# Editing a minibinder against a DUF3467 domain-containing protein

The surface covered by this binder combined exposed strand edges, a proline-containing loop and a helix face rich in alanine, leucine and isoleucine. It belonged to a DUF3467 domain-containing protein from Actinomycetes, and the sequence used may represent a single domain.

Target sequence: MCTYNTVITDVSGSAKGPSSRWFHVDRATVYYDHPVHVMAGHALNIDLTESAGGPGQRVALELTADSARALVRAIEDALAAVPPEIIAAG

Starting binder, 65 residues: SPFDANGELTQEVVIPLDPAGEAESTVPVWLRFDDDDGREVTAPATATVTRRGTTLTITFRAKRQ

The predicted pose of the binder on its target:
């Protein structure tokens, strides 16, 4: 199994992982890898971690290409959101 | 077990933003996480991207299969 093109970028946020504990997120790692449950090829993985944190302190996603694009669009739309009164006037 | 008594797992990412806004979108994803025994599991989930005021939150909800 091969990991294709890994992008590591600095981020800033807070996350609550599977243990219901909040941790600071300072790193996003984005890479293609072999999916656990998608049988038709590679999936995009996004791991949100704290650089000094121990193993298991993460929010980890496995995405199809379509879901990855939809998630990016959802984030971009949220960043571009306008006040509700402008939307309601339309 | 990372699932609660109702069989639900919730994870969350919060990102501070400026200026205020409102939006919400839901996207299907898969979550990968370690269970109580240290085994890596994957569960189908939804990612809801919500902007409320100056906060962007991505909420991940999975149901025990």
């Amino acid at each position: 199994m091969c990991t294709y093109n890994t992008v590591i970028t600095d981020v800033s946020g807070s996350a609550k992982g599977p243990s219901s504990r909040w941790f600071h997120v300072d790193r996003a790692t984005v890479y293609y890898d072999h999916p656990v449950h998608v049988m038709a090829g590679h999936a995009l993985n996004i791991d949100l971690t704290e650089s000094a944190g121990g193993p298991g302190q993460r929010v980890a996603l496995e995405l199809t290409a379509d879901s990855a694009r939809a998630l990016v669009r959802a984030i971009e739309d949220a960043l571009a959101a306008v006040p509700p009164e402008i939307i309601a006037a339309g | 077990s990372p699932f609660d008594a109702n069989g639900e797992l919730t994870q969350e990412v919060v990102i501070p933003l400026d200026p205020a806004g409102e939006a919400e979108s839901t996207v299907p994803v898969w979550l990968r996480f370690d269970d109580d025994d240290g085994r890596e599991v994957t569960a189908p989930a939804t990612a809801t991207v919500t902007r409320r005021g100056t906060t962007l939150t991505i909420t991940f909800r999975a149901k025990r299969q």

The binder's first two strands paired with target strands through backbone hydrogen bonds, while several of its side chains lay against the helix. All structures and binding effects came from a computer model's assessment of the interface, not from measurement. Each candidate was built from, and compared with, the best design so far, called the reference.

## 1. Ala20Pro

Binder Ala20 sat in a loop with no steady target contact. With proline there, the candidate was superior by the score and became the reference. Pro20 only grazed target Pro83, so a stiffer loop seemed a likelier explanation than added packing.

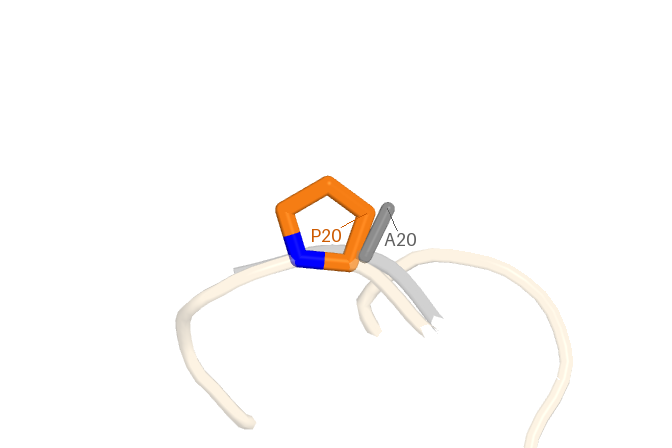
Ala20Pro, with the old side chain gray and the new one orange; target residues, blue in close-ups, are too distant to appear here. Each close-up shows one of several predicted models, with close polar atoms joined by dashes; only those that persist from model to model count as bonds in the text.

## 2. Ser25Phe

Ser25, on the binder's second strand, rested against Ala74 of the target helix. The model rated this candidate less likely to bind and could not place it reliably. A phenyl ring may have needed more room than the gap between sheet and helix allowed.

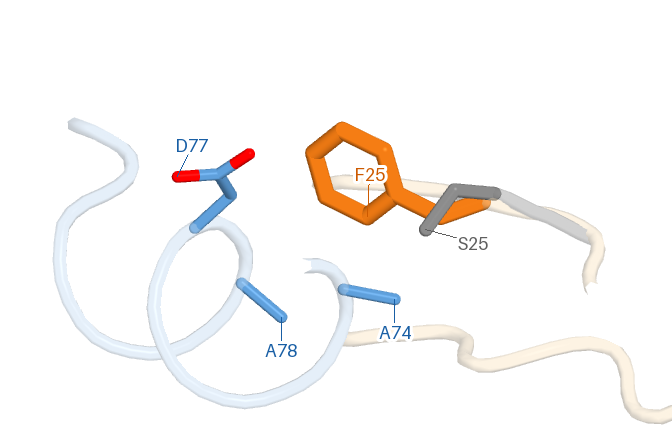
Ser25Phe beside target Ala74, Asp77 and Ala78.

## 3. Ala47Thr

On the third strand, binder Ala47 lightly touched target Leu71. Threonine proved inferior by the score, with no dependable binding geometry. Its branched, partly polar side chain perhaps fitted poorly beside the leucine.

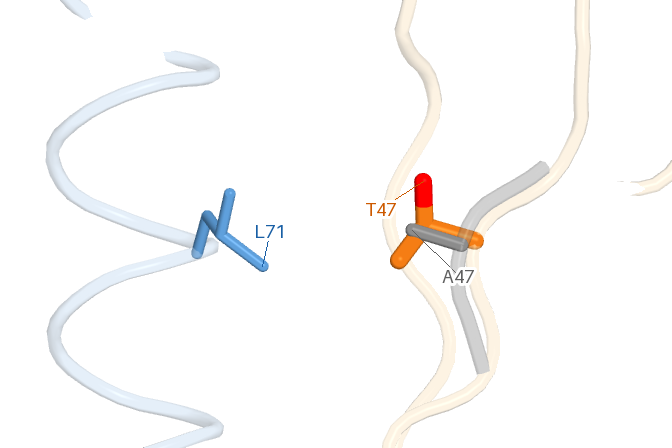
Ala47Thr next to target Leu71.

## 4. Leu9Phe + Val49Arg

Binder Leu9 lay against target Pro18, and Val49, on the third strand, met target Ala74 and Ile75. By the model, the candidate was far less likely to bind. No trustworthy pose emerged. Pushing a charged arginine against a nonpolar helix face was a plausible cause, though the phenylalanine could also have contributed.

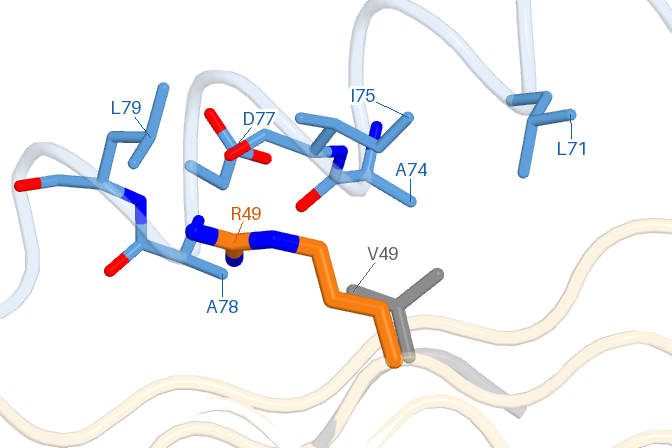
Val49Arg laid onto the earlier design's pose, near target Leu71, Ala74, Ile75 and Ala78.

## 5. Pro16Ile + Ala23Leu + Phe60Tyr

Binder Pro16 brushed target Ser12, Ala23 sat against target Ala78, and Phe60, on the fourth strand, covered target Val59 and Leu61. The combination was far inferior by the score, and its placement was uncertain. Leucine may have crowded the helix, or the tyrosine hydroxyl may have been buried without a partner.

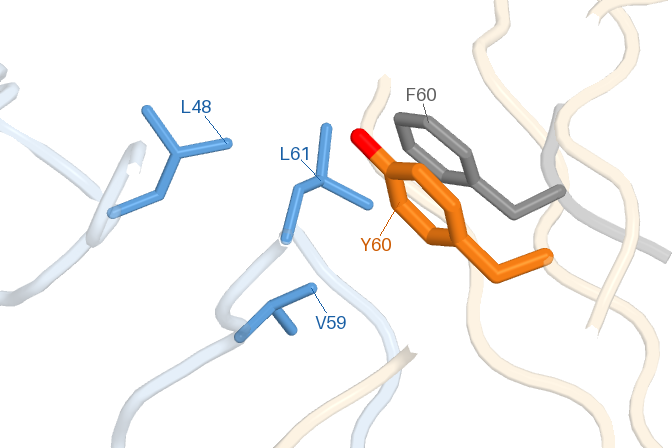
Phe60Tyr with target Leu48, Val59 and Leu61.

## 6. Phe60Trp

This edit changed only the binder ring covering target Val59 and Leu61. Binding became less likely, by the model, and no reliable contacts could be read. Since tryptophan is also hydrophobic, the loss suggested that size and shape mattered here.

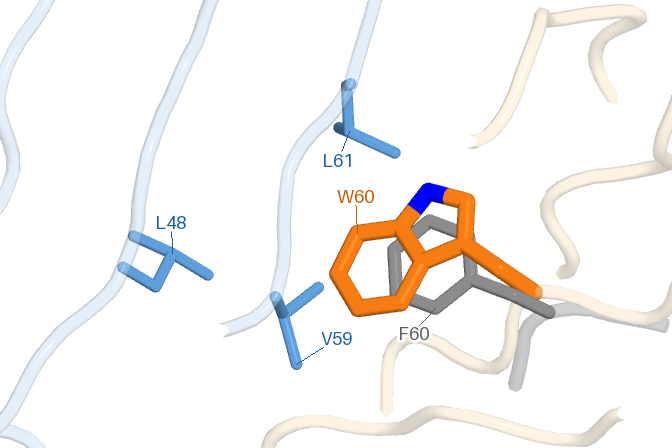
Phe60Trp facing target Leu48, Val59 and Leu61.

## 7. Val13Arg + Val27Leu

Val13, on the binder's first strand, nestled against target Leu48 and Val59, while Val27, on the second, met target Ala70 and Leu71. The score put this candidate far below the reference. Without a credible pose the cause stayed open, but burying arginine in a hydrophobic patch looked more disruptive than enlarging valine to leucine.

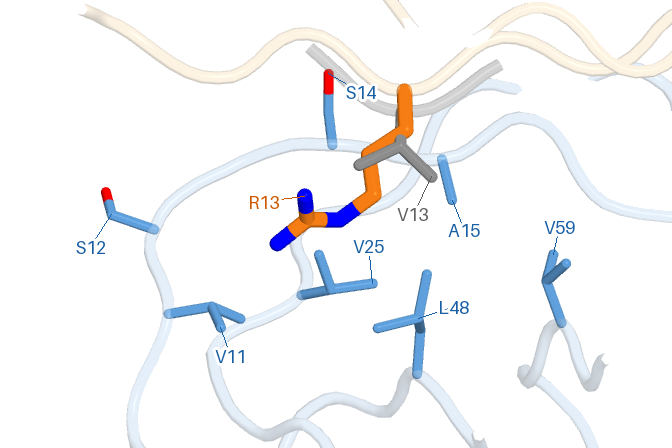
Val13Arg among target residues including Ala15, Val25, Leu48 and Val59.

## 8. Arg32Gly

Binder Arg32, on the second strand, hydrogen-bonded to target Tyr31, formed a salt bridge with Asp47 and lay across Ala60 and Glu62, close to the like charge of target Arg58. Its backbone also paired with Ala60. Glycine left the design far less likely to bind, by the model, and with no settled position. Losing the side-chain contacts and loosening the strand probably both cost something.

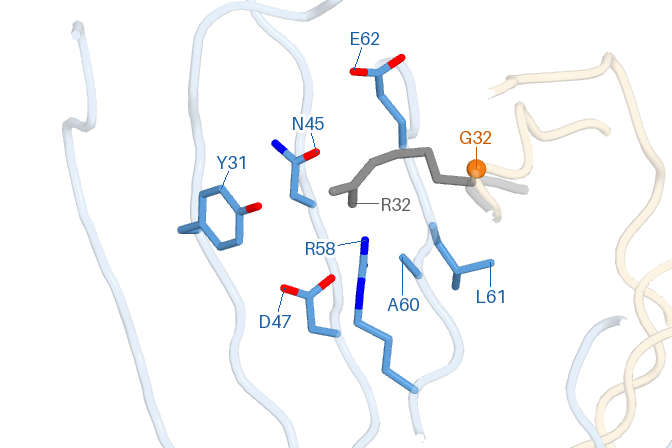
Arg32Gly with target Tyr31, Asn45, Asp47, Arg58, Ala60 and Glu62.

## 9. Gln11Ala + Glu22Asp

Gln11, on the binder's first strand, leaned on target Gly17 and Pro18, whereas binder Glu22 only skimmed target Ala81 and Val82. Shortening both gave a far inferior candidate by the score, with no convincing complex. Lost packing at position 11 was a reasonable suspect, although that edit was not isolated.

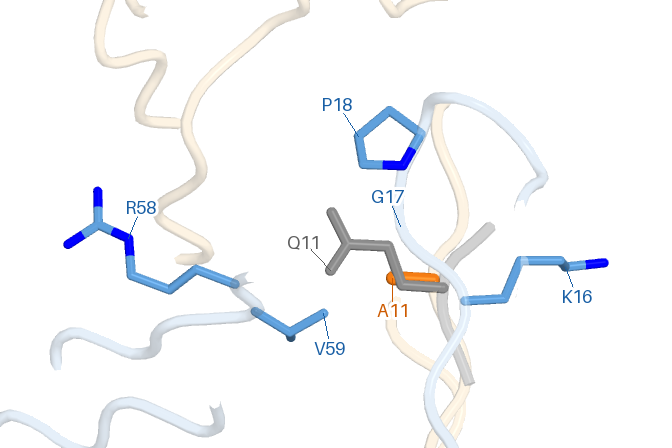
Gln11Ala near target Gly17, Pro18 and Val59.

## 10. Gln11Tyr + Arg32Asn + Val49Trp

These binder positions faced three parts of the target: Gln11 at Gly17 and Pro18, Arg32 at the polar site around Asp47, and Val49 at Ala74 and Ile75. The model judged binding far less likely and found no firm pose. Asparagine probably lacked arginine's reach, and either new ring could have caused crowding.

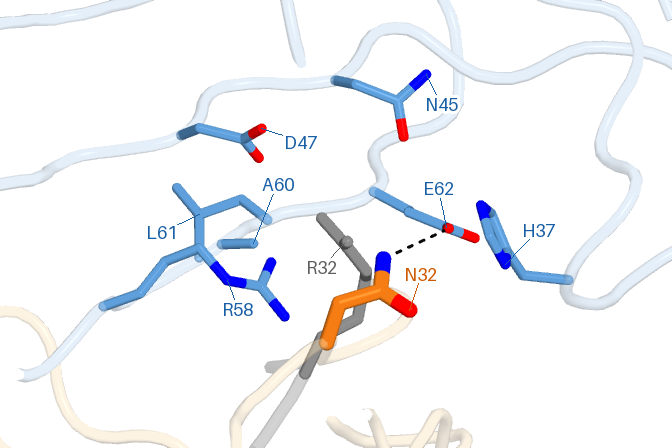
Arg32Asn with target Asn45, Asp47, Arg58 and Glu62.

## 11. Pro2Val

Pro2, in the binder's N-terminal loop, made glancing contact with target Pro18. The candidate was about level with the reference by the score and was not kept. Val2 rested more fully on Pro18, but this peripheral contact apparently brought little net benefit.

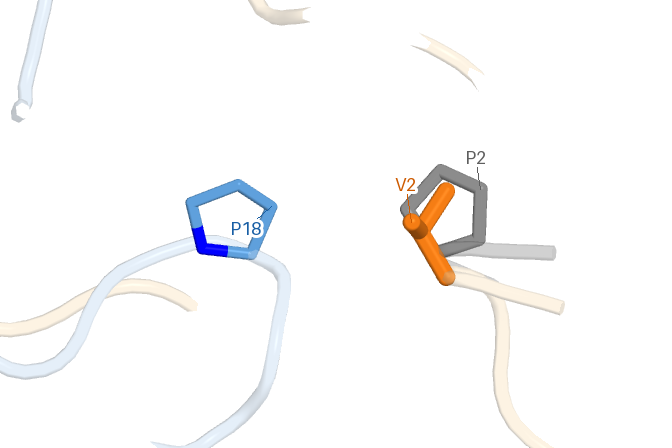
Pro2Val beside target Pro18.

## 12. Glu22Pro + Leu56Ala + Phe60Met

Binder Glu22 grazed target Ala81 and Val82, Leu56 met target Leu79, and Phe60 covered target Val59 and Leu61. By the score, the result was far inferior, and its binding mode was unresolved. Proline may have distorted the second strand, while the other edits may have thinned the fourth strand's hydrophobic packing.

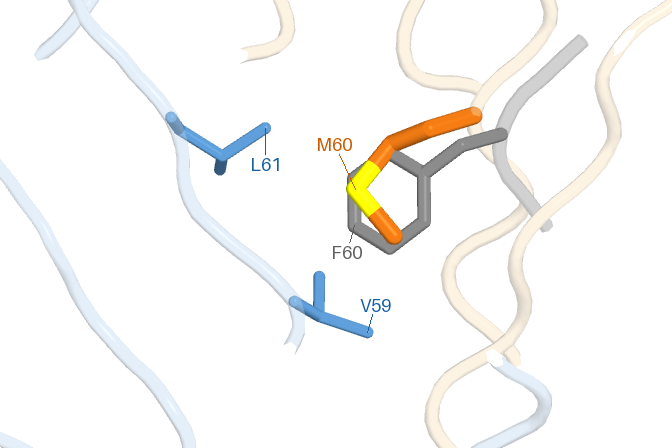
Phe60Met with target Val59 and Leu61.

## 13. Arg32Phe

Here an aromatic ring replaced the binder arginine that bonded to target Tyr31 and Asp47. This candidate was far less likely to bind, by the model, which could not position it with confidence. Together with the glycine and asparagine candidates, it suggested that the site needed a long, charged hydrogen-bond donor, for which bulk was no substitute.

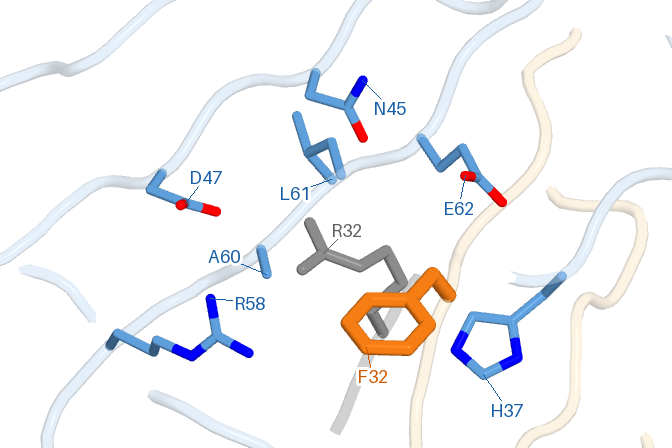
Arg32Phe near target Asn45, Asp47, Arg58 and Glu62.

## 14. Gln11Met + Trp30Phe + Thr57Ser

Binder Gln11 touched target Gly17 and Pro18. Trp30, on the second strand, lay against target His37 and Glu62 and paired with the latter's backbone, while binder Thr57 had no steady target contact. The candidate was superior by the score, and all three edits entered the reference.

Met11 kept glutamine's contacts and also reached target Val59, plausibly because a flexible, nonpolar chain suited that patch. Phe30 held on to Glu62 but gave up His37. Elsewhere, binder Pro2 replaced Leu9 against target Pro18, and Arg32 gained a hydrogen bond to target Asn45.

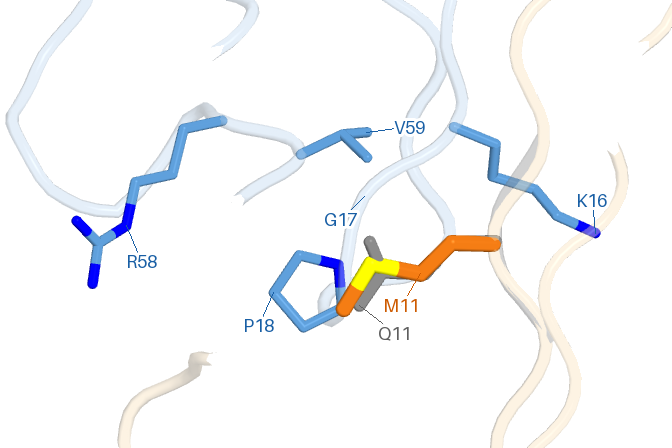
Gln11Met with target Gly17, Pro18 and Val59.

## 15. Met11Gln + Phe30Trp

This candidate kept Ser57 but reverted binder Met11, which reached target Val59, and Phe30, which lay on target Glu62. The model found it less likely to bind. The Val59 contact disappeared, although Trp30 regained target His37 and Leu9 regained target Pro18. Met11 and Phe30 therefore appeared useful as a pair, with their separate shares unknown.

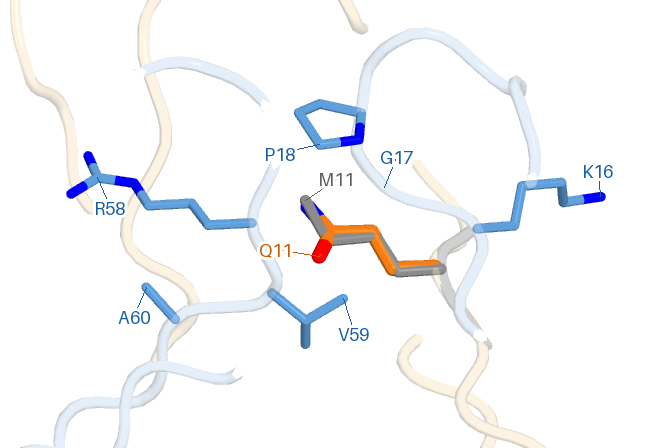
Met11Gln with target Gly17, Pro18, Val59 and Ala60.

## 16. Arg51Val

Arg51, on the binder's third strand, hydrogen-bonded to the backbone of target Ala78 and Leu79 and rested on Ala78 and Ala81. Valine was inferior by the score. It retained only the packing against Ala78, so the likely cost was losing hydrogen bonds to the carbonyls exposed at the helix end.

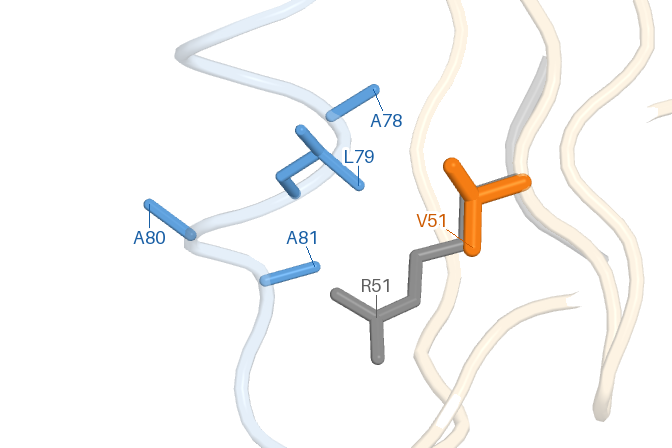
Arg51Val beside target Ala78, Leu79, Ala80 and Ala81.

## 17. Ala43Val + Ile58Leu

Binder Ala43, on the third strand, made no lasting target contact, and Ile58, on the fourth, pressed against target Ile75. By the model, the pair made binding more likely, and both edits were carried forward. Val43 still had no steady contact, Leu58 only brushed Ile75, and Arg32 lost its bond to target Asn45. The contacts did not explain the gain, though valine's preference for strands might have steadied the sheet.

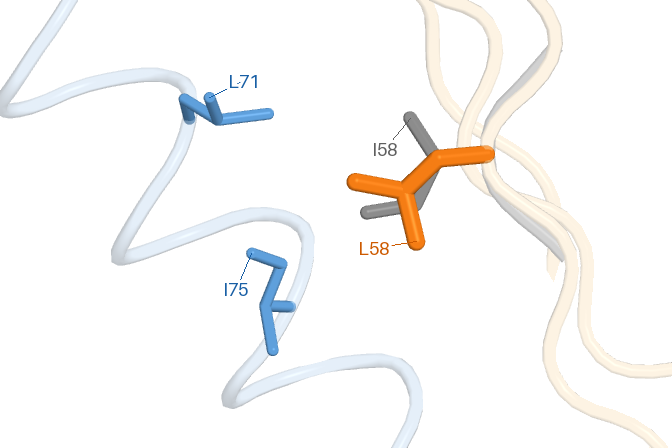
Ile58Leu near target Leu71 and Ile75.

## 18. Pro19Arg

Binder Pro19, in the loop after the first strand, lightly touched target Val82 and Ile86. The arginine candidate was far superior by the score and became the reference. Arg19 itself made no steady target contact. Elsewhere, binder Arg32 recovered its bond to target Asn45 and Asp34 formed a salt bridge with target Arg58, while Val27 lost target Ser67 and Arg51 lost a hydrogen bond to the backbone of target Ala81. The effect seemed indirect, perhaps from a loop change that let the sheet settle differently.

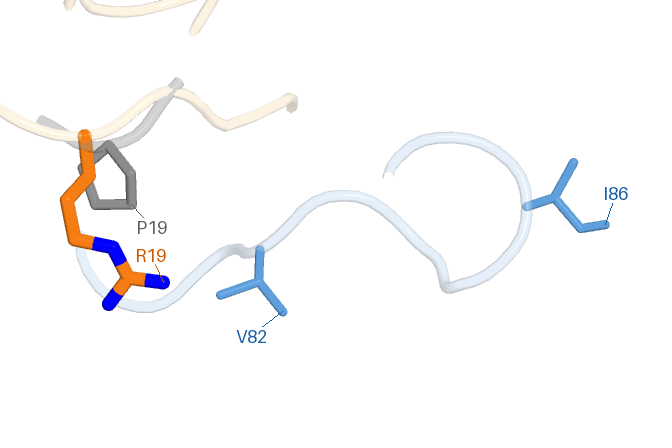
Pro19Arg with target Val82 and Ile86.

## 19. Pro2Ile + Met11Ala + Gly21Ser

Binder Pro2 rested on target Pro18, Met11 spanned target Gly17, Pro18 and Val59, and the loop residue Gly21 skimmed target Ala81 and Pro83. Binding was far less likely, by the model. All three new residues made only faint contacts, although binder Ser25 gained packing against target Ala74. Ala11 no longer reached Pro18 or Val59, a plausible but unisolated cause.

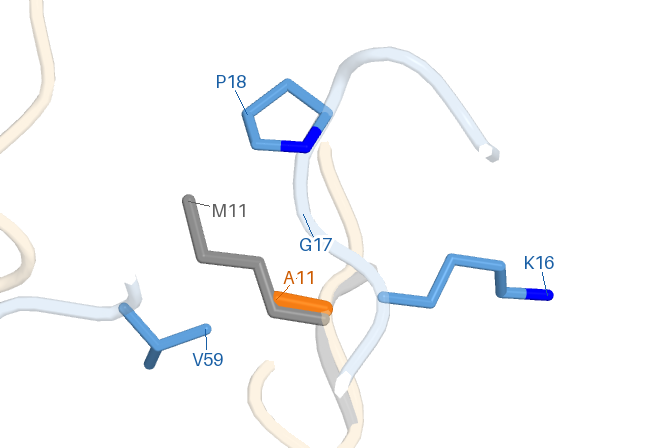
Met11Ala with target Lys16, Gly17, Pro18 and Val59.

## The resulting design and the target's preferences

Candidate 18 was the best overall and far superior to the start by the score. It carried Gln11Met + Pro19Arg + Ala20Pro + Trp30Phe + Ala43Val + Thr57Ser + Ile58Leu.

Final sequence: SPFDANGELTMEVVIPLDRPGEAESTVPVFLRFDDDDGREVTVPATATVTRRGTTLSLTFRAKRQ

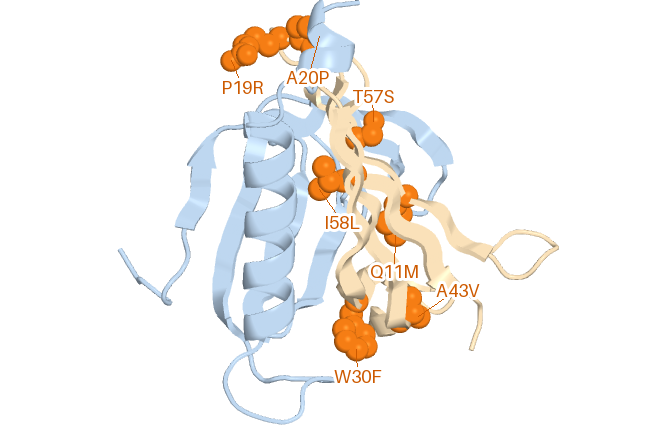
The final complex, with the target pale blue, the binder pale orange and side chains that differ from the start as orange spheres.

The predictions favored a sheet that paired with two target strands, through binder Glu12 and Val14 to target Lys16 and Ser14, and binder Phe30 and Arg32 to target Glu62 and Ala60. Nonpolar side chains supplied the packing, with binder Met11, Val13 and Phe60 around target Val59, and binder Leu17, Ala23, Val27 and Val49 along the helix.

Among polar contacts, the predictions most clearly favored arginine at binder position 32, which ended up bonding to target Tyr31, Asn45 and Glu62, and at position 51, by the helix end. Binder Asp34 and Glu40 formed salt bridges with target Arg58 but were never edited. Arg19 and Pro20 were favored in the binder loop despite little direct contact.

Single edits argued against glycine or phenylalanine at binder position 32, valine at 51, and the bulkier residues tried at 25, 47 and 60. More tentatively, since the evidence came from combined edits, the predictions favored keeping a long, flexible side chain at 11 and keeping charge out of the hydrophobic contacts at 13 and 49.